The target is a YopX domain-containing protein from Companilactobacillus, and the binder is a 122-residue nanobody.

Target sequence: MKSQQIWIVKLNNKNDKLNQIMHKNLSYFFLTNQESQLLKDETLTDIPLDDHDPKKVKYVVGVPEETNLVVCLYRVSEKNLEIKDDHFTWIVGKEVDRIPEFNNLEVGDKIQ

Starting nanobody: QVQLQESGGGLVQAGGSLRLSCAASGNISRIYYMGWYRQAPGKEREFVASITSDGSTNYADSVKGRFTISRDNAKNTVYLQMNSLKPEDTAVYYCAVVKLIEGVNILVTVYWGQGTQVTVSS

Computed backbone of the complex, before any changes:
Amino acid sequence: MKSQQIWIVKLNNKNDKLNQIMHKNLSYFFLTNQESQLLKDETLTDIPLDDHDPKKVKYVVGVPEETNLVVCLYRVSEKNLEIKDDHFTWIVGKEVDRIPEFNNLEVGDKIQ
Amino acid sequence: QVQLQESGGGLVQAGGSLRLSCAASGNISRIYYMGWYRQAPGKEREFVASITSDGSTNYADSVKGRFTISRDNAKNTVYLQMNSLKPEDTAVYYCAVVKLIEGVNILVTVYWGQGTQVTVSS
Repeated sequence: MKSQQIWIVKLNNKNDKLNQIMHKNLSYFFLTNQESQLLKDETLTDIPLDDHDPKKVKYVVGVPEETNLVVCLYRVSEKNLEIKDDHFTWIVGKEVDRIPEFNNLEVGDKIQ
Repeated sequence: QVQLQESGGGLVQAGGSLRLSCAASGNISRIYYMGWYRQAPGKEREFVASITSDGSTNYADSVKGRFTISRDNAKNTVYLQMNSLKPEDTAVYYCAVVKLIEGVNILVTVYWGQGTQVTVSS
């Protein structure tokens, strides 16, 4: 295994419903299935494509804009990746408790 | 592309010590941190220790007080001093280098070494 990539997605904290869900998850309250799916969708869908190649990404991490506190973590794979125009989406992602390959990163950690 | 070369593994009796080294070369600018991971047969790879470029360290609970990570920034080399070794420490130890690339989002790349075997006999 030569290299692995982790994509950190900045989440819009101006959306009141999303912001409430992120705060709830940071406080370790249980999310409803609908809340969990909304957070997952906001993290894994319609991400702007830049110079980076998403095909090698194994994990996607959601952080609110300007705080860099981890609110969610998902395992993804290339077989579930869609690229359309200048955006990409992982159709399927499995929520994980931590990312061992990145210093055991978990919800509540700060990415400096 | 970063190349990592581990050394210092081997066979040691329980209670003994080993010092692992990992030298990084290639595109080594802007390294976020360096660290050590281990993988025993039939188990997941687990975090052991990490050190940032400014010297801040982090350790897995299972190794705190026994292992010490250190870094020589001039040589781009990270060391793992392993004391009071136990049979449970037997694993392949992997060096890792982590780089961040900022853009619209943040891309984290983890580069791995080939690993060095550590075997602790009782």

The site comprises the target's N-terminal stretch from Met1 to Lys10, a patch between Ile47 and His52, and the C-terminal loop region from Pro100 to Gln112. Numbering is sequential along each chain and follows no antibody scheme. All structures and binding effects described here are computed rather than measured.

## Round 1

The nanobody receives p.Tyr33Asp in CDR1, with p.Val104Leu and p.Ile106Phe in CDR3. Its Tyr33 touches target Phe102 and Asn103, Val104 meets target Pro48, and Ile106 lies against target Ile8 and Lys10. Predicted binding strength is far lower than for the starting design, the current lead. No reliable pose emerges, so the responsible mutation is unknown.

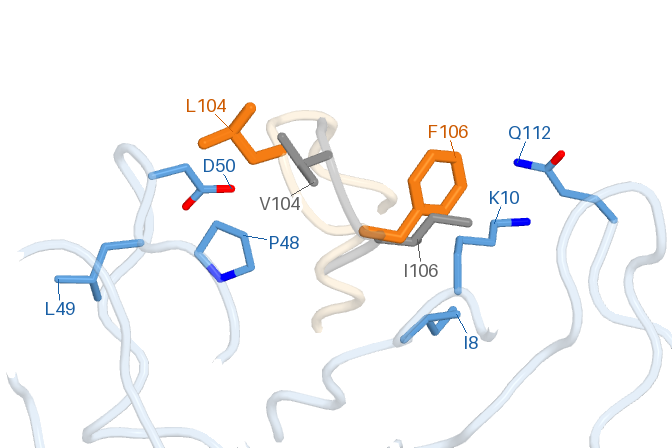
Mutations p.Ile106Phe and p.Val104Leu near target Ile8, Lys10 and Pro48, with old side chains gray, new ones orange and target residues blue. Each close-up shows one of several predicted models, with close polar atoms joined by dashes; the text goes by what most predictions agree on, which may be fewer bonds.

## Round 2

Next come p.Ile106Met and p.Leu107Pro. Binder Ile106 pairs its backbone with target Ile8, while Leu107 touches target Gln5, Trp7 and His52. Relative to the current lead, the pair makes a much poorer predicted binder. The complex is uncertain, but proline may distort the neighbouring backbone pairing.

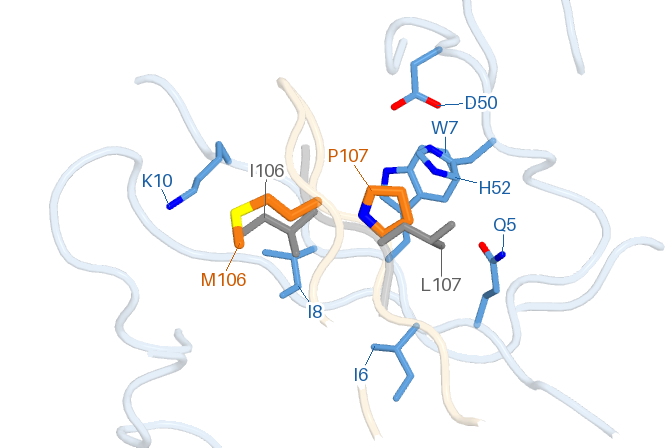
Mutations p.Ile106Met and p.Leu107Pro near target Trp7, Ile8 and His52.

## Round 3

This round combines p.Tyr33Phe, p.Asn58His, p.Asn105Tyr and p.Val108Phe. Binder Tyr33 and Asn58 hydrogen-bond to target Asn103, Asn105 touches target Trp7 and Val9, and Val108 sits among target Ile6, Ile8 and Phe102. Should these be adopted, the target is expected to be held more weakly. Crowding at binder position 108 is plausible, though no dependable structure confirms it.

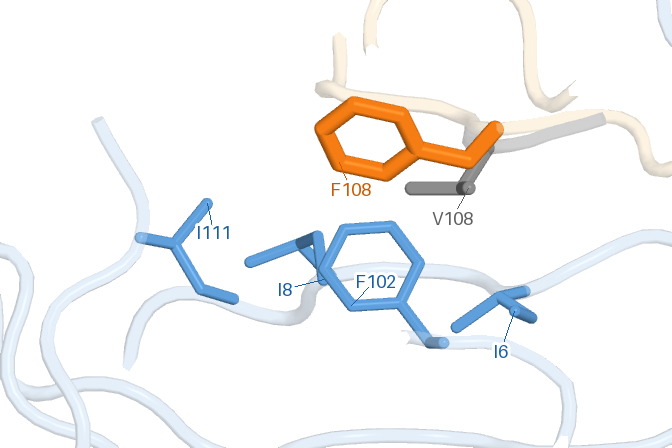
Mutation p.Val108Phe among target Ile6, Ile8 and Phe102.

## Round 4

The mutations are p.Ser50Asp, p.Leu100Tyr, p.Ile106Glu and p.Tyr111Trp. In order, the original residues hydrogen-bond to target Asn103, graze Phe102, cover Ile8 and Lys10, and touch Ser3. The modelled variant binds far less tightly than the current lead. Its placement is unresolved, but burying new carboxylates could be costly.

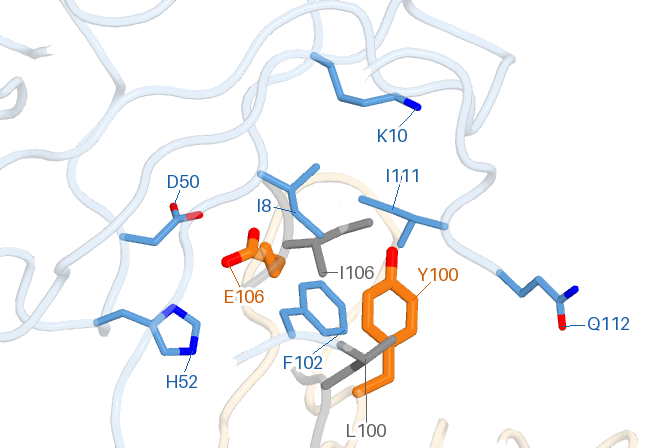
Mutations p.Ile106Glu and p.Leu100Tyr near target Ile8, Lys10 and Phe102.

## Round 5

A single mutation, p.Asn105Arg, replaces a residue that rests on target Trp7 and Val9 and hydrogen-bonds to the target's Lys10 backbone. In this model, it leaves the nanobody much worse at binding. New contacts cannot be assigned, but a long, charged side chain probably suits this hydrophobic patch poorly.

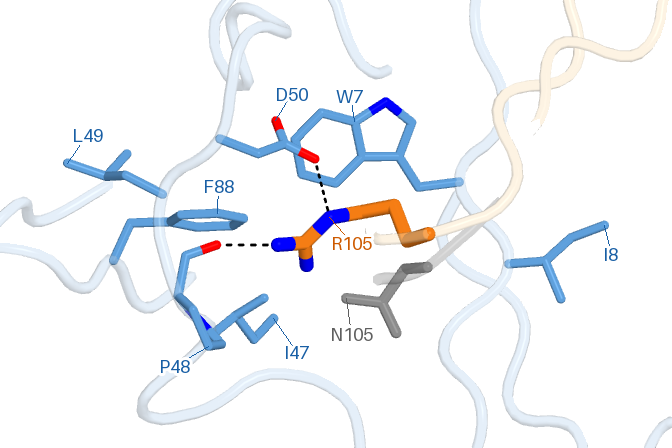
Mutation p.Asn105Arg near target Trp7, Ile47 and Asp50.

## Round 6

Here p.Tyr32Phe accompanies p.Tyr111Lys. Binder Tyr32 touches target Phe102 and Gln112, hydrogen-bonding to the latter's backbone, and Tyr111 meets target Ser3. The variant is predicted to underperform the current lead badly. Without a trustworthy pose or separate tests, the lost hydroxyl and the added charge both remain suspects.

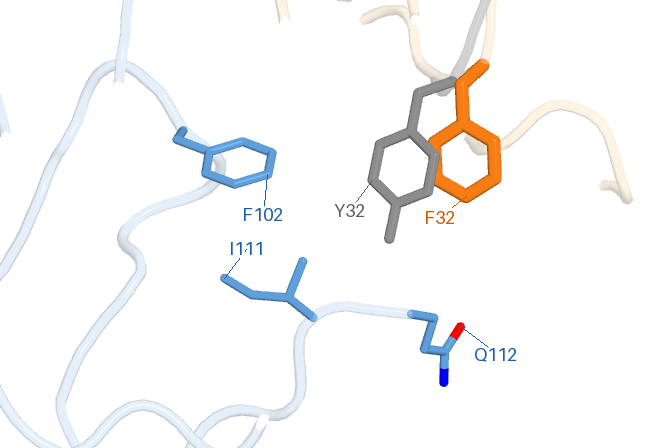
Mutation p.Tyr32Phe, overlaid on the earlier pose, near target Phe102 and Gln112.

## Round 7

Mutations p.Tyr32Trp, p.Ile106Leu and p.Tyr111Ile alter side chains that touch target Phe102 and Gln112, Ile8 and Lys10, and Ser3, respectively. Computed binding strength falls far below that of the current lead. No credible complex is available to explain why.

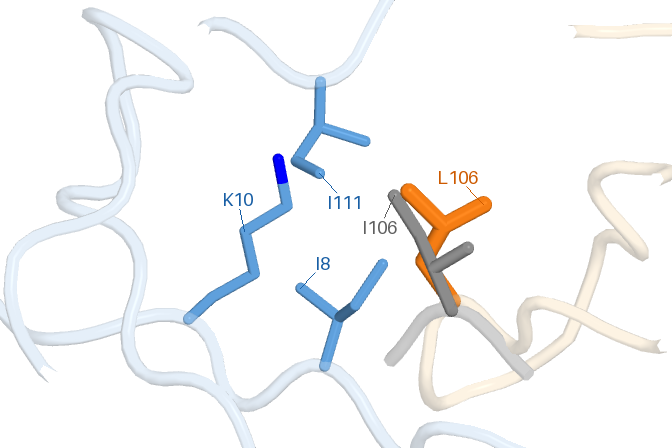
Mutation p.Ile106Leu beside target Ile8, Lys10 and Ile111.

## Round 8

This variant carries p.Ile28Thr, p.Arg30Gly, p.Ile101Leu and p.Val110Ile. The first two positions make no lasting contact, binder Ile101 touches target His52, and Val110 pairs backbones with target Gln4. Relative to the current lead, the prediction is a roughly equivalent binder, which is not kept.

Binder Leu101 preserves the old contact, and Ile110 adds packing against target Glu101 and Phe102, while binder Trp112 loses target Met1. These changes may cancel.

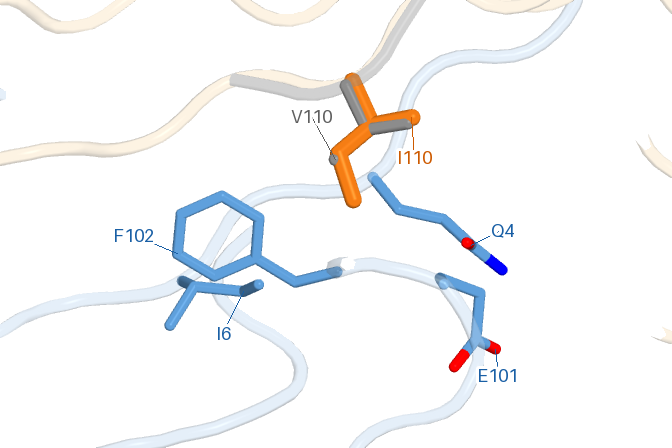
Mutation p.Val110Ile near target Gln4, Glu101 and Phe102.

## Round 9

Alone, p.Val108Ser changes the residue that pairs backbones with target Ile6 and nestles among target Ile6, Ile8 and Phe102. With this mutation, the target is expected to be held far more weakly. Although the pose is unreliable, small, polar serine probably cannot replace valine's hydrophobic bridge between the target's two ends.

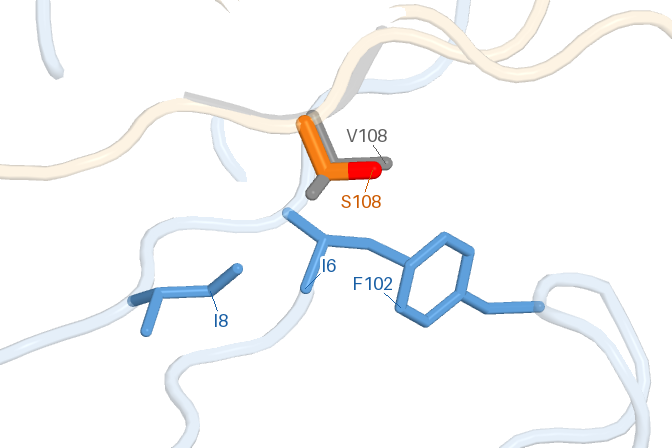
Mutation p.Val108Ser among target Ile6, Ile8 and Phe102.

## Round 10

Mutation p.Val108Tyr revisits that cluster, alongside p.Tyr32Leu and p.Tyr111Ser, whose original rings touch target Phe102, Gln112 and Ser3. The modelled variant binds less tightly than the current lead. Its geometry is uncertain, but tyrosine, like phenylalanine, may be too large for binder position 108.

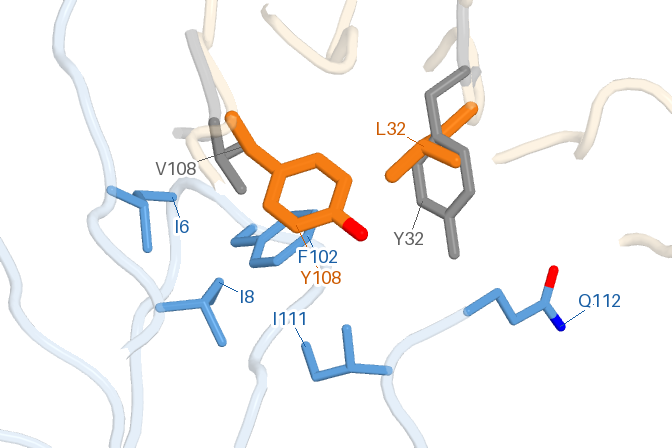
Mutations p.Val108Tyr and p.Tyr32Leu near target Ile6, Phe102 and Gln112.

## Round 11

The mutations are p.Asn58Lys in CDR2, p.Ile101Lys and p.Leu107Asn. Binder Asn58 hydrogen-bonds to target Asn103, while Ile101 and Leu107 both touch target His52. In this model, the trio leaves the nanobody better at binding, and it becomes the current lead.

Binder Lys58 forms a salt bridge with target Asp109 and hydrogen-bonds to the backbone of target Asn103 and Asn104. Binder Lys101 pairs with target Asp51, and Asn107 hydrogen-bonds to target Asp50 and Asp51. Complementing these acidic patches apparently outweighs the loss of backbone bonds to target Gln4 and Ile6.

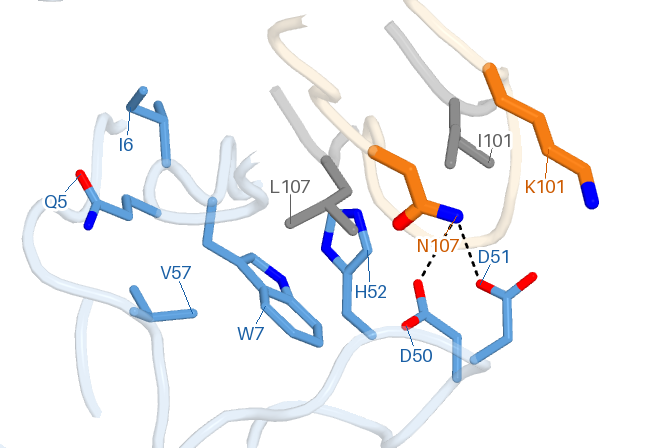
Mutations p.Leu107Asn and p.Ile101Lys near target Asp50, Asp51 and His52.

## Round 12

Next are p.Tyr32His and p.Asn105Val. Binder Tyr32 now touches target Phe102, Gln112 and the Lys110 backbone, and Asn105 hydrogen-bonds to the backbone of target Lys10. The variant is predicted to outperform the current lead and replaces it.

Binder His32 only brushes target Gln112, while Val105 rests against target Trp7. A nonpolar partner plausibly suits that indole ring, although neither mutation is tested alone.

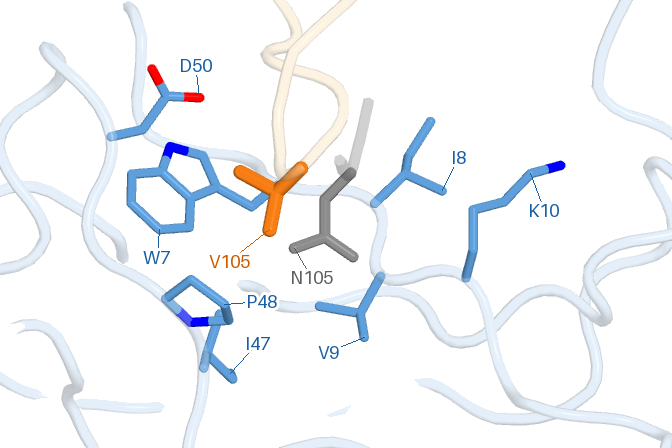
Mutation p.Asn105Val near target Trp7, Val9 and Lys10.

## Round 13

Two reversions, p.Lys58Asn and p.Asn107Leu, join p.Val105Asp. The outgoing lysine pairs with target Asp109, the asparagine hydrogen-bonds to target Trp7 and His52, and the valine touches that same tryptophan. Predicted binding strength is far lower than for the current lead. No clear pose results, but removing a salt bridge and placing charge on a hydrophobic patch could both contribute.

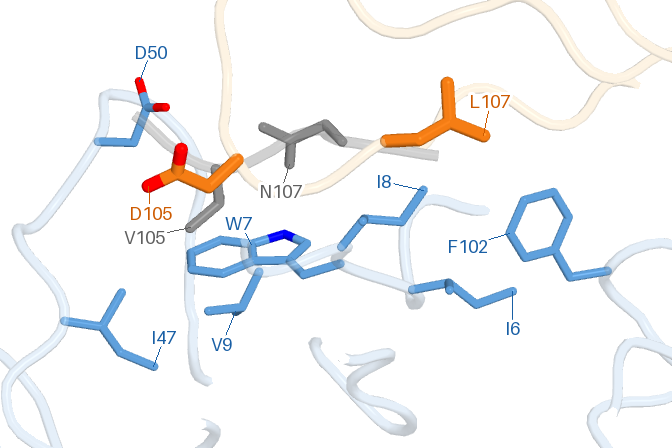
Mutations p.Asn107Leu and p.Val105Asp, overlaid on the earlier pose, near target Trp7, Val9 and Asp50.

## Round 14

Mutation p.Asn107Tyr alone replaces the amide that hydrogen-bonds to target Trp7 and His52. Relative to the current lead, it makes a better predicted binder and is carried forward.

The tyrosine lies against both target rings and hydrogen-bonds to target Asp50, which binder Val104 now also touches. A broad aromatic face with a polar tip seems well matched to this mixed surface.

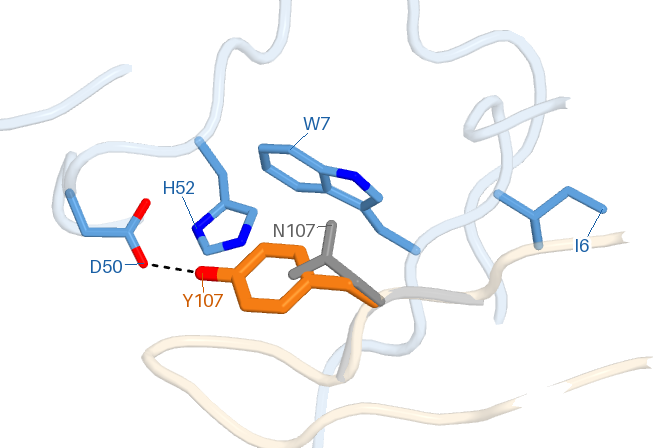
Mutation p.Asn107Tyr beside target Trp7, Asp50 and His52.

## Round 15

Three valines change through p.Val98Thr, p.Val105Asp and p.Val110Ala. The first touches target Phe102, the second target Trp7 and Val9, and the third pairs backbones with target Ser3. Should these be adopted, the target is expected to be held much more weakly. The new contacts are unknown, though reduced hydrophobic packing is a reasonable explanation.

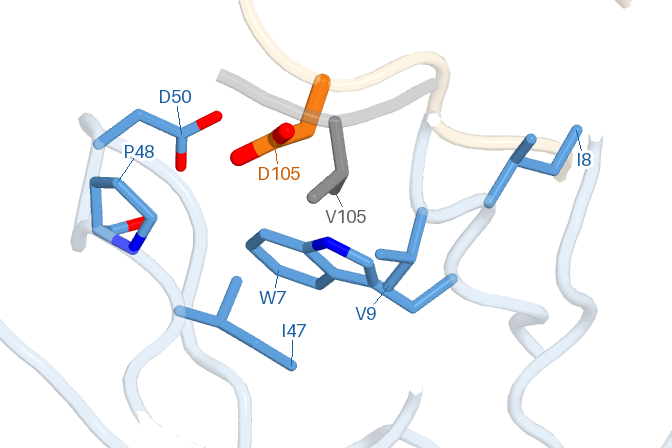
Mutation p.Val105Asp near target Trp7, Val9 and Ile47.

## Round 16

Mutation p.Tyr107Leu exchanges the side chain that contacts target Trp7, Asp50 and His52. The modelled variant binds less tightly than the current lead. Leucine touches target Gln4, Trp7 and His52 but offers no hydrogen bond to Asp50, suggesting that tyrosine's hydroxyl, its ring or both matter.

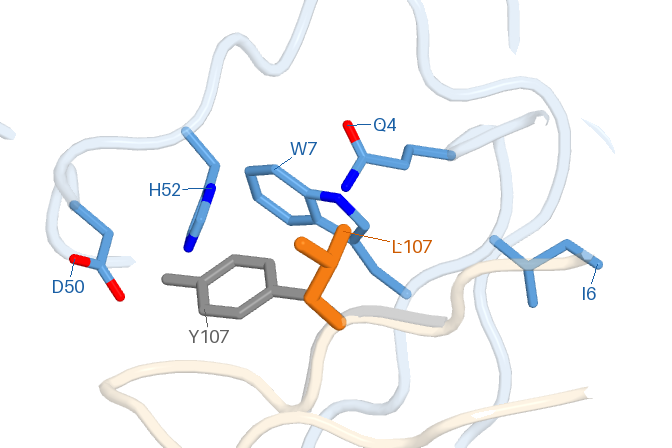
Mutation p.Tyr107Leu beside target Trp7, Asp50 and His52.

## Round 17

This round combines p.Ser50Ala, p.Ser53Arg, p.Lys99Glu and p.Val105Leu. Binder Ser50 hydrogen-bonds to target Asn103, binder Ser53 and Lys99 lack stable contacts, and Val105 touches target Trp7 and Val9. In this model, the set leaves the nanobody better at binding, and all four are kept.

Binder Leu105 extends the packing to target Ile47, and Ala50 rests against target Asn103. Binder Arg53 merely grazes target Gln112, and the new glutamate has no steady partner. Fuller coverage of the hydrophobic patch may explain the gain, but no mutation is isolated.

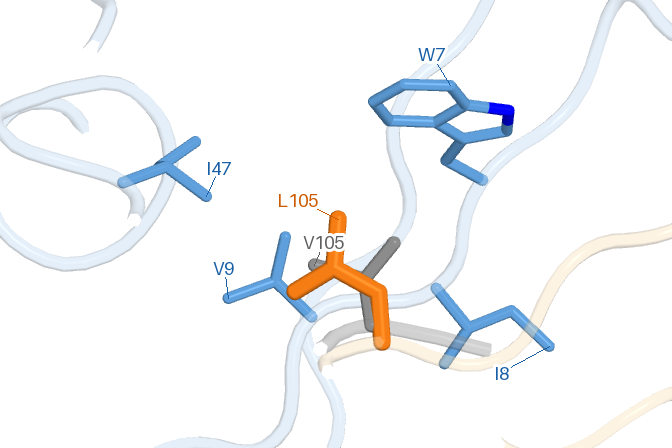
Mutation p.Val105Leu near target Trp7, Val9 and Ile47.

## What the target favors

The round 17 design is the best overall and is predicted to bind far better than the start. It carries p.Tyr32His, p.Ser50Ala, p.Ser53Arg, p.Asn58Lys, p.Lys99Glu, p.Ile101Lys, p.Asn105Leu and p.Leu107Tyr.

Final nanobody: QVQLQESGGGLVQAGGSLRLSCAASGNISRIHYMGWYRQAPGKEREFVAAITRDGSTKYADSVKGRFTISRDNAKNTVYLQMNSLKPEDTAVYYCAVVELKEGVLIYVTVYWGQGTQVTVSS

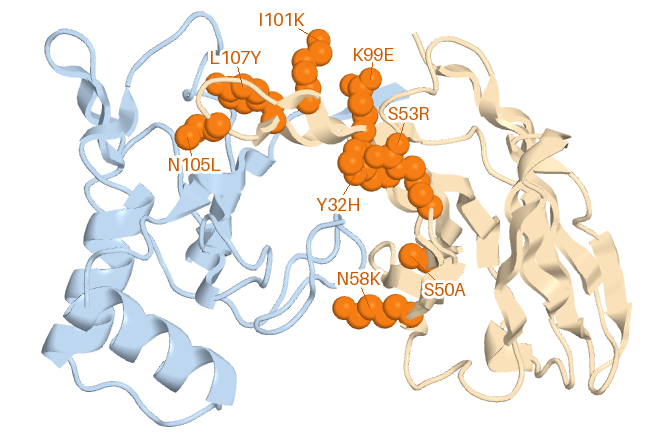
The final complex, with the target pale blue, the binder pale orange and side chains that differ from the start as orange spheres.

The predictions favor a CDR3 that pairs its backbone with the target's N-terminal stretch. Along it, they favor a medium-sized aliphatic residue at binder position 105, tyrosine at 107 against target Trp7, Asp50 and His52, and valine at 108 against target Ile6, Ile8 and Phe102. Binder Tyr33, Tyr37, Phe47 and Val98 hold the target loop around Phe102 and Asn103. Lysines at binder positions 58 and 101 appear to suit nearby target aspartates, although only Lys58 retains its salt bridge in the final model.

The predictions disfavor charge at binder position 105, leucine in place of Tyr107, and serine at 108. Proline at 107, aromatic residues at 108, and replacements of binder Ile106 or Tyr111 also look unpromising, though that evidence comes only from combined mutations.